Q: The target is a bacterial ATP-cone domain-containing protein.

Target sequence: MKKVIKRKGYEEEFNPEKIKIALEKASRDAGETQIFRIVEDVSRIALEFCEDKEIIDSQDIREVILSYLQDKYPKVYQAWIDYDKNIKNK

Starting antibody Fv, numbered sequentially along each chain: VH: QVQLKQSGPGLVAPSQSLSITCTVSGFTLIIYEFSWVRQPPGKGLEWLGVIQVLSSTNYNSALKSRLTISKDNSKSQVFLKMNSLQSEDTARYYCASMKLRDHYLKYWGQGTSVTVSA VL: DVLMTQSPLSLPVSLGDQASISCRSSQSLLDSKGNNNLEWYLQKPGQSPKLLIYKASNRASGVPNRFSGSGSGTDFTLKISRVEAEDLGVYYCFQSLRGPSTFGGGTKLEIK

Modelled complex:
């Protein structure tokens, strides 16, 4: 099982459900209806990124997700960025 | 199978612009960074710049005013543009890729030979 | 910018010799995760460069174990225990930890 290191340096096992939940929220906030396609694509791309790695920084996973969204679903990308800024600043 | 194939000019007049396209196959473009590297005849490798996964760029300090690196994820293409070419810009130009955070250039294009002469 | 200095610039050898190539960086290449982010590339005549060593000491896939990398911080060494004809070419060290990325000047490994 590959590990995900959170922004504050804590280690935890990689949990795809956390990514799925975050993608679903950002998709709903953006009014995007293809949520299952987004989750499936991001999961596949994240697995490709991680396949040759033992320890993965959570920031790198976030950058992979953002790269996909910026390319394919720019409204979802913006919703994710806006959510991240609001949560981190509060 | 991963491949980086470059389309190339050959001969460029002085003061003109160079444009090179690197076409990528065999991996998901959006998780890779792409660098351009050149090599003048008989000389060493010179790093030109990188385009990162979110399209931010970083350039060789001496050349940055003349360089633009861009990409089109839908076409699996990465582009180098260099303006105001002079004879010292004669070189073989390579594209190379690294997966995000790997910090090494694993895949290299075949190189594009560019000659700048009047 | 990080200056990468290689020595020697030219290294004539006989087949079967041991070879040793040095690379020094003007700033530490040790990152906060404990990795030394120094790479070695080999460019054979007429070919594109190919990765040999990453993170100072890890051999890339398909690289024979006669190649070994060592060093930390600012001082790095590539060793070839028994030089073969296929090892001839120009060796470059490289860093991409601190932008802009930089290559060393190269070391040409050639037959005496």
């Amino acid at each position: 099982m590959k590990k995900v290191i959170k922004r504050k340096g804590y280690e935890e096992e990689f949990n795809p459900e956390k990514i799925k939940i975050a993608l679903e929220k950002a998709s709903r906030d953006a009014g995007e209806t293809q949520i299952f396609r987004i989750v499936e694509d991001v999961s596949r791309i994240a697995l490709e990124f991680c396949e040759d790695k033992e320890i993965i920084d959570s920031q790198d996973i976030r950058e992979v997700i953002l790269s996909y969204l910026q390319d394919k679903y720019p409204k979802v990308y913006q919703a994710w960025i806006d959510y991240d800024k609001n949560i981190k600043n509060k | 199978q991963v491949q980086l194939k470059q389309s190339g000019p050959g001969l460029v007049a002085p003061s003109q612009s160079l444009s090179i396209t690197c076409t990528v196959s065999g991996f998901t473009l959006i998780i890779y960074e792409f660098s351009w590297v050149r090599q003048p005849p008989g000389k060493g490798l010179e790093w030109l710049g990188v385009i990162q996964v979110l399209s931010s760029t970083n350039y060789n300090s001496a050349l940055k005013s003349r360089l633009t690196i861009s990409k089109d994820n839908s076409k699996s293409q990465v582009f180098l543009k260099m303006n105001s070419l002079q004879s010292e810009d004669t070189a073989r130009y390579y594209c190379a890729s690294m997966k995000l955070r790997d910090h090494y250039l694993k895949y290299w294009g075949q190189g594009t030979s560019v000659t700048v002469s009047a | 910018d990080v200056l990468m200095t290689q020595s020697p610039l030219s290294l004539p050898v006989s087949l079967g010799d041991q070879a040793s190539i040095s690379c020094r960086s003007s700033q530490s290449l040790l990152d906060s995760k404990g990795n030394n982010n120094l790479e070695w590339y080999l460019q054979k005549p007429g070919q594109s460069p190919k990765l040999l060593i990453y993170k100072a000491s890890n051999r890339a896939s398909g690289v024979p174990n006669r190649f070994s990398g060592s060093g930390s911080g600012t001082d790095f060494t590539l060793k070839i225990s028994r030089v073969e004809a296929e090892d001839l070419g120009v060796y470059y060290c490289f860093q991409s930890l601190r932008g802009p990325s930089t290559f060393g000047g190269g070391t040409k490994l050639e037959i005496k």

A: Structures and outcomes here are computed rather than measured, with each effect resting on how a structure prediction model rates the interface.

Q: What do heavy-chain I31H and L54N do together?

A: Predicted binding is greatly reduced, so the starting design remains the template. Heavy-chain I31 in CDR-H1 rests against target E48, F49 and V64, while L54 in CDR-H2 lies along target E63, L66, S67 and Q70. The variant cannot be placed reliably on the target. Polar replacements probably spoil this helical packing, though either could be responsible.

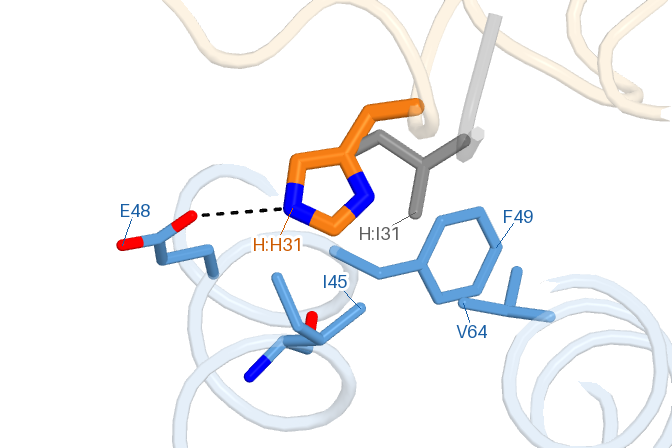
Heavy-chain I31H is shown near target I45, E48, F49 and V64, with the old side chain gray, the new one orange and target residues blue. Throughout, dashed lines are the polar contacts of just the one model drawn; the text follows the consensus of the predictions, so the two can differ.

Q: What about heavy-chain I30F, in CDR-H1?

A: It is predicted to strengthen binding greatly, and this variant becomes the template. Phenylalanine keeps isoleucine's contacts with target I45, S67 and Y68, including the backbone hydrogen bond to S67, and also reaches D71 and K72. The larger ring seems to cover more of the helix surface.

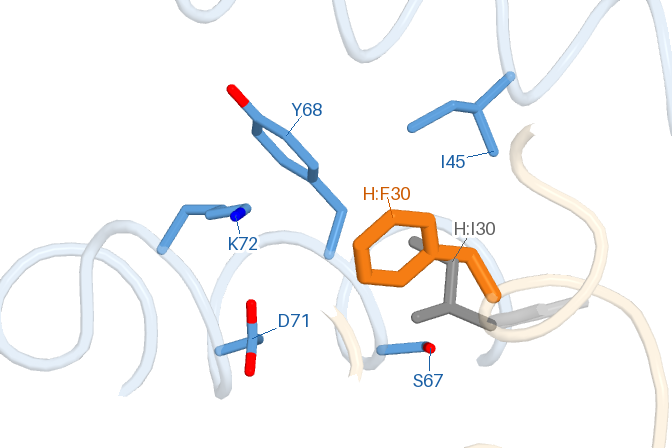
Heavy-chain I30F is shown with target I45, S67, Y68, D71 and K72.

Q: How does heavy-chain F30L fare with L100E?

A: The pair ranks far lower and is discarded. It removes the new ring and a CDR-H3 leucine that touches target F49, D60 and E63. No dependable bound structure emerges, but glutamate would plausibly be repelled by those two acidic residues.

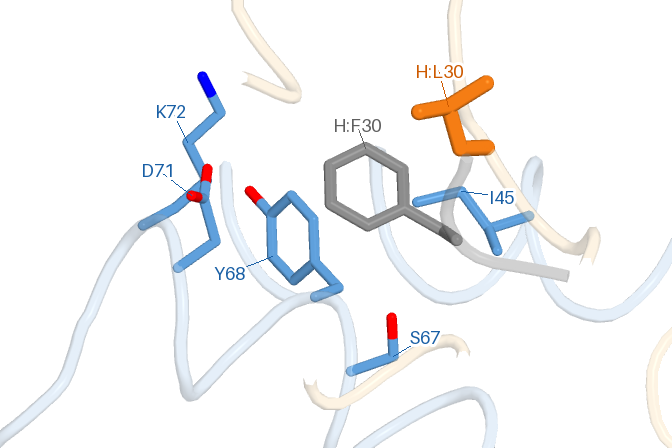
Heavy-chain F30L is overlaid on the template's pose beside target I45, S67, Y68, D71 and K72.

Q: And heavy-chain S56G?

A: Predicted binding is essentially unchanged, and the template keeps serine. Neither residue at this CDR-H2 position makes lasting contact with the target.

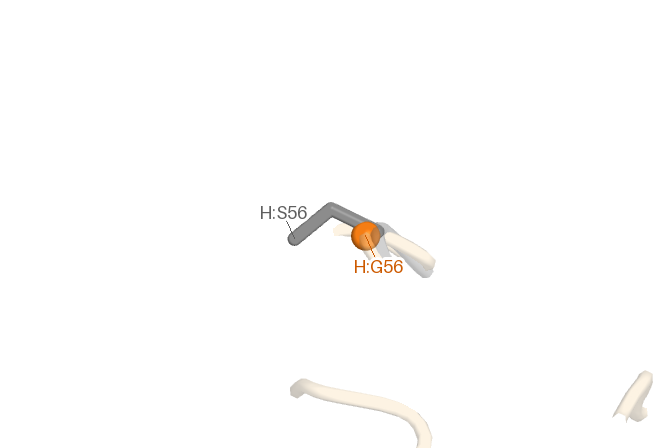
Heavy-chain S56G is shown with no target residue near enough to draw.

Q: What happens with heavy-chain T28D?

A: The substitution is predicted to be neutral and is not kept. Threonine in CDR-H1 only grazes target E48. Aspartate forms a salt bridge with target R44 and lies against I45 and E48, but its negative charge near E48 may cancel the gain.

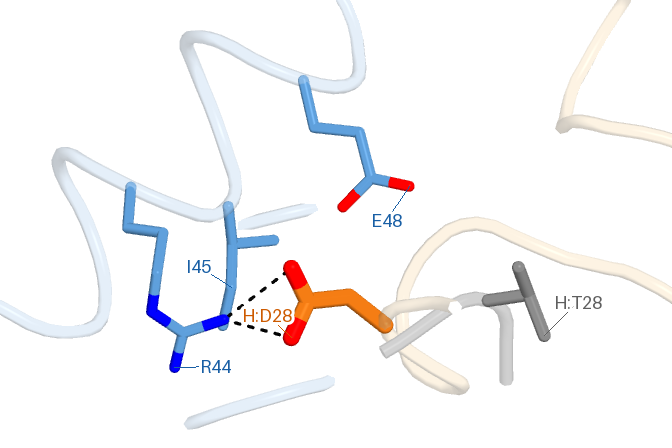
Heavy-chain T28D is shown with target R44, I45 and E48.

Q: What about heavy-chain L100H with light-chain R98Q and G99S?

A: Predicted binding is improved, and all three enter the template. Leucine touches target F49, D60 and E63; histidine trades F49 for V64 and adds a hydrogen bond to E63. A polar ring may suit this acidic patch better. Elsewhere, heavy-chain I31 takes over target I45 from F30 and leaves target V64, while heavy-chain V53 loses its packing against target E63. Neither CDR-L3 position holds a target contact before or after, but histidine's contribution is not isolated.

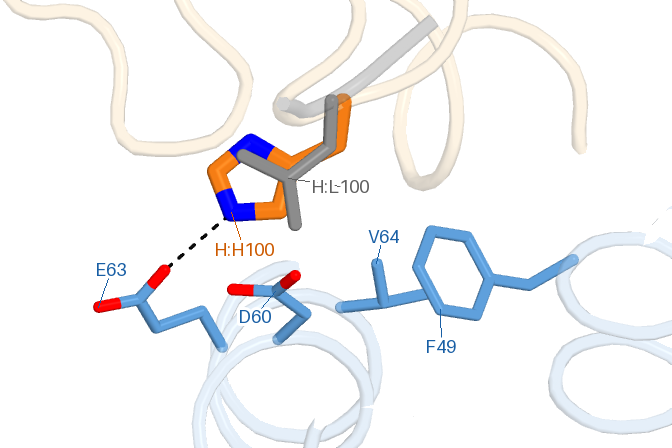
Heavy-chain L100H is shown with target F49, D60, E63 and V64.

Q: What follows from heavy-chain M98E and R101G, both in CDR-H3?

A: Together they are predicted to be beneficial, and both are carried forward. The contacts do not explain why. Arginine forms salt bridges with target D60 and E63, whereas glycine only brushes D60, and heavy-chain position 98 has no stable target contact in either form. Glycine might let the loop settle more comfortably, but that is conjecture.

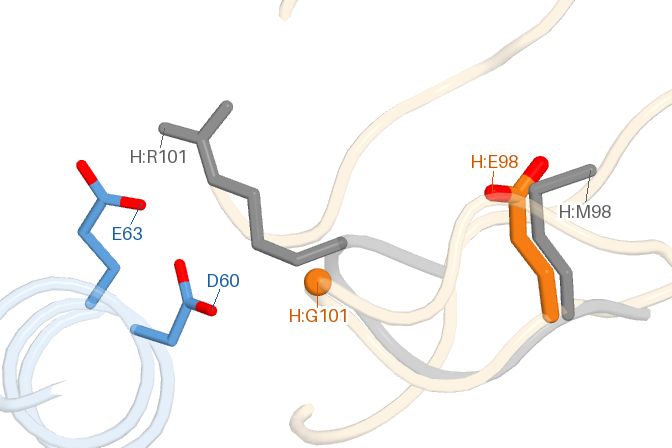
Heavy-chain R101G and M98E are shown with target D60 and E63.

Q: How do heavy-chain T28S and K99D compare with that template?

A: They are predicted to weaken binding severely and are dropped. The template's lysine, in CDR-H3, hydrogen-bonds to the backbone of target E48 and F49, leans on F49 and forms a salt bridge with D52. Aspartate is shorter and oppositely charged, making it a likelier cause than the loss of a threonine that hardly meets target E48. This remains an inference, since the substitutions come together and the variant's placement is uncertain.

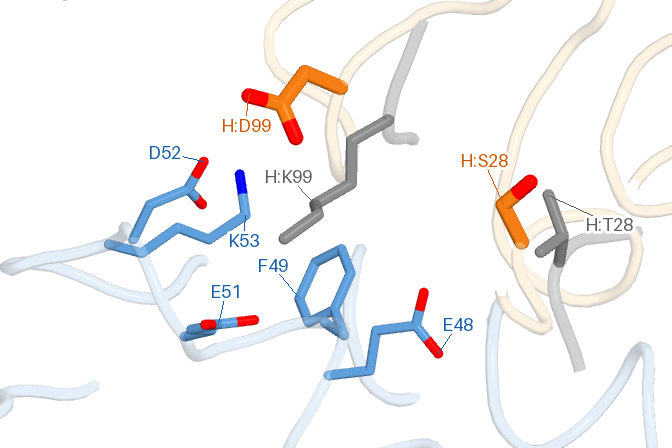
Heavy-chain K99D and T28S are overlaid on the template's pose beside target E48, F49, E51, D52 and K53.

Q: What about heavy-chain F30L and V53M with light-chain K33R?

A: This variant ranks lower, so the template stands. Leucine keeps the backbone hydrogen bond to target S67 but no longer packs against S67 or K72. Nearby, heavy-chain F27 loses target D41, R44 and I45. Methionine in CDR-H2 gains fuller contact with target E63, V64 and S67, and arginine in CDR-L1 preserves the salt bridge to target D57. The CDR-H1 losses may outweigh the gains.

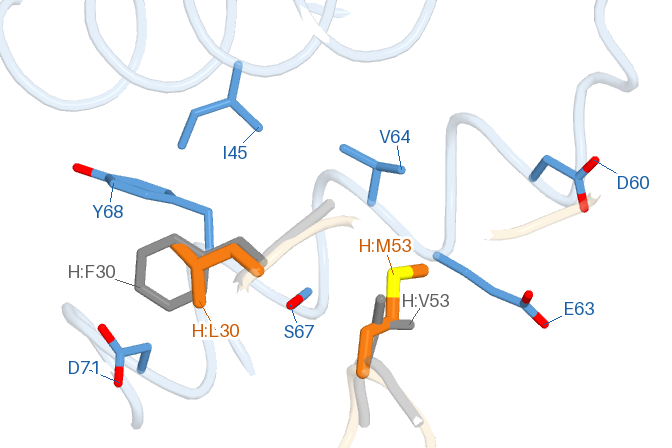
Heavy-chain F30L and V53M are shown with target residues including E63, V64, S67, Y68 and D71.

Q: And heavy-chain F27D with F30I?

A: Predicted binding is reduced, and neither is kept. Aspartate gives up the ring's contacts with target D41, R44 and I45 and brings a negative charge near E48. Isoleucine retains the backbone bond to target S67 but packs only against Y68. Both could contribute, and the earlier single substitution already favors phenylalanine at heavy-chain position 30.

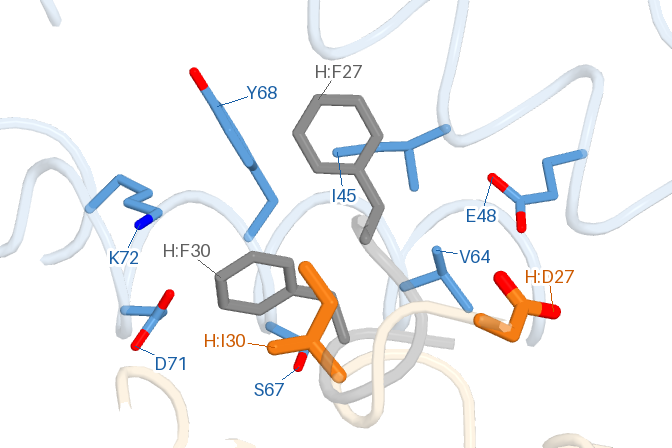
Heavy-chain F30I and F27D are shown with target residues including I45, E48, S67, Y68, D71 and K72.

Q: What do heavy-chain F27H and G101V do?

A: The combination is predicted to be deleterious and is set aside. Histidine touches and hydrogen-bonds to target E48, leaving the D41, R44 and I45 patch that phenylalanine covers. Valine sits against target D60, while heavy-chain K99 loses its hydrogen bond to the target F49 backbone. The new contacts apparently fail to compensate, though the two effects cannot be separated.

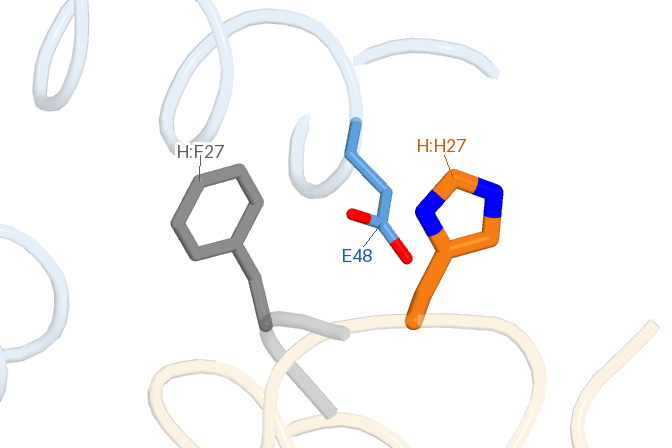
Heavy-chain F27H is shown beside target E48, with the old binder overlaid on the new pose.

Q: What does heavy-chain S56G do on the current template?

A: It again ranks about level and is not adopted. Serine and glycine both still lack a persistent partner on the target.

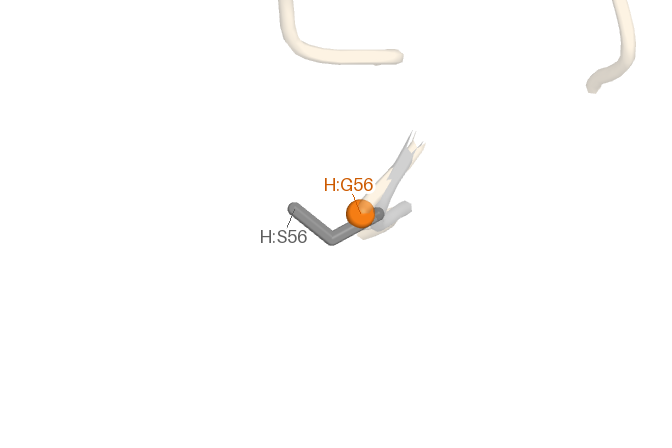
Heavy-chain S56G is shown without any target residue in drawing range.

Q: What about heavy-chain F34V and V53L with light-chain N37L?

A: Predicted binding is about unchanged, and the template stays. Leucine at heavy-chain position 53 settles against target E63 and V64, where valine only skims E63 and S67. The other two positions make no consistent target contact. Heavy-chain L54 gains target Q70 and heavy-chain S74 hydrogen-bonds to target K72, but heavy-chain F27 loses its patch, so gains and losses may balance.

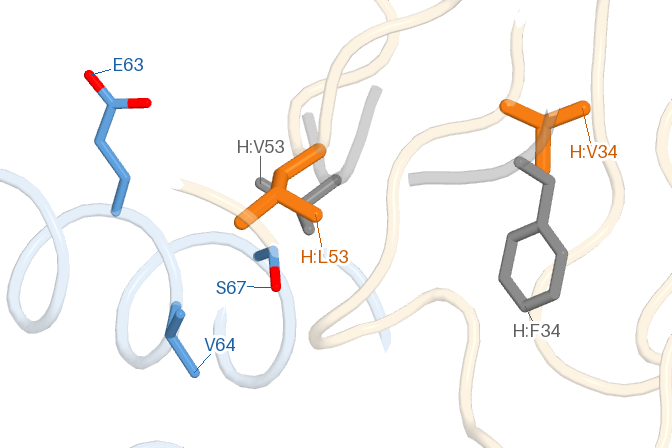
Heavy-chain V53L and F34V are shown with target E63, V64 and S67.

Q: How does heavy-chain F30V fare?

A: It is predicted to weaken binding, so phenylalanine stays. Valine holds target S67 and Y68 but falls short of D71 and K72. Heavy-chain F27 also loses its packing, although heavy-chain T28 gains hydrogen bonds to target E48. The ring may both cover the helix and help position its own loop.

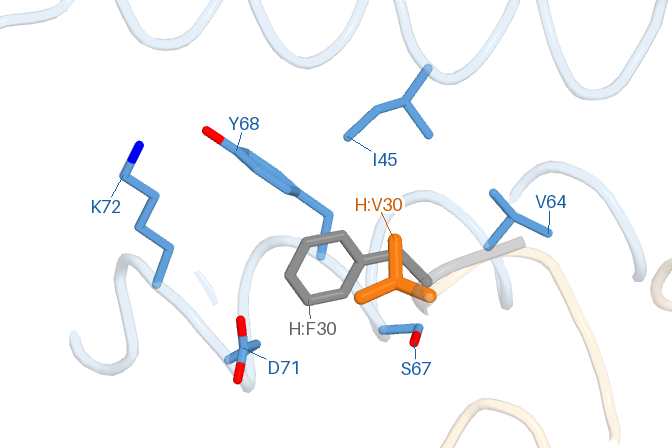
Heavy-chain F30V is shown with target I45, V64, S67, Y68, D71 and K72.

Q: And light-chain N37L alone?

A: It is predicted to be neutral and is left out. Neither asparagine nor leucine at this CDR-L1 position steadily engages the target.

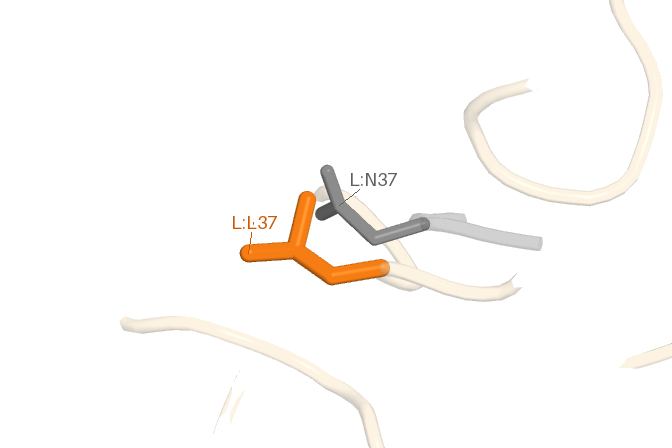
Light-chain N37L is shown with no target residue close enough to appear.

Q: Which design ranks highest overall?

A: The one carrying heavy-chain I30F, M98E, L100H and R101G with light-chain R98Q and G99S. Its predicted binding is greatly improved over the start, and its interface is modelled with confidence.

Its sequence: VH: QVQLKQSGPGLVAPSQSLSITCTVSGFTLFIYEFSWVRQPPGKGLEWLGVIQVLSSTNYNSALKSRLTISKDNSKSQVFLKMNSLQSEDTARYYCASEKHGDHYLKYWGQGTSVTVSA VL: DVLMTQSPLSLPVSLGDQASISCRSSQSLLDSKGNNNLEWYLQKPGQSPKLLIYKASNRASGVPNRFSGSGSGTDFTLKISRVEAEDLGVYYCFQSLQSPSTFGGGTKLEIK

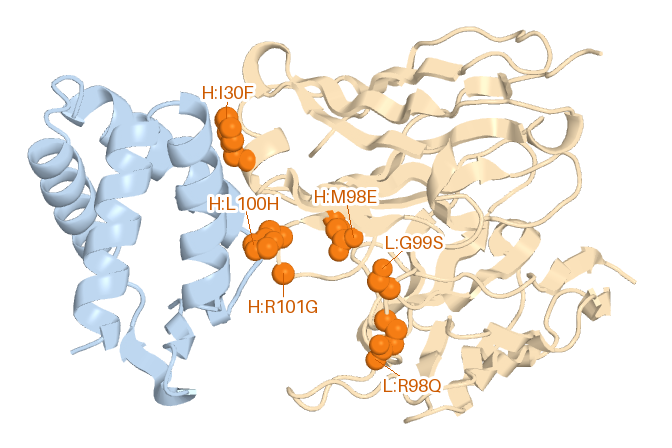
The whole complex is shown with the target pale blue, the binder pale orange and side chains that differ from the start as orange spheres.

Q: What does this target want from a binder?

A: The predictions favor hydrophobic side chains along its helices. The clearest case is phenylalanine at heavy-chain position 30, which spans target S67, Y68, D71 and K72 and outranks isoleucine and valine. Heavy-chain F27 covers target D41, R44 and I45; heavy-chain I31 covers target I45, E48 and F49; and heavy-chain L54 covers target E63, L66 and S67. Support for these three comes from combined substitutions.

At the acidic patches, the favored design has a long, positive side chain, heavy-chain K99, beside target D52 and a hydrogen-bonding ring, heavy-chain H100, beside target E63. It also retains salt bridges from light-chain K33 to target D57 and heavy-chain D102 to target K53, plus a hydrogen bond from heavy-chain N73 to target D71.

On the heavy chain, the predictions disfavor smaller aliphatic residues at position 30, and variants with polar replacements at 27, 31 and 54 or acids at 99 and 100. Salt bridges alone are a poor guide: heavy-chain T28D adds one without predicted benefit, while the variant containing heavy-chain R101G gives up those of arginine and ranks higher.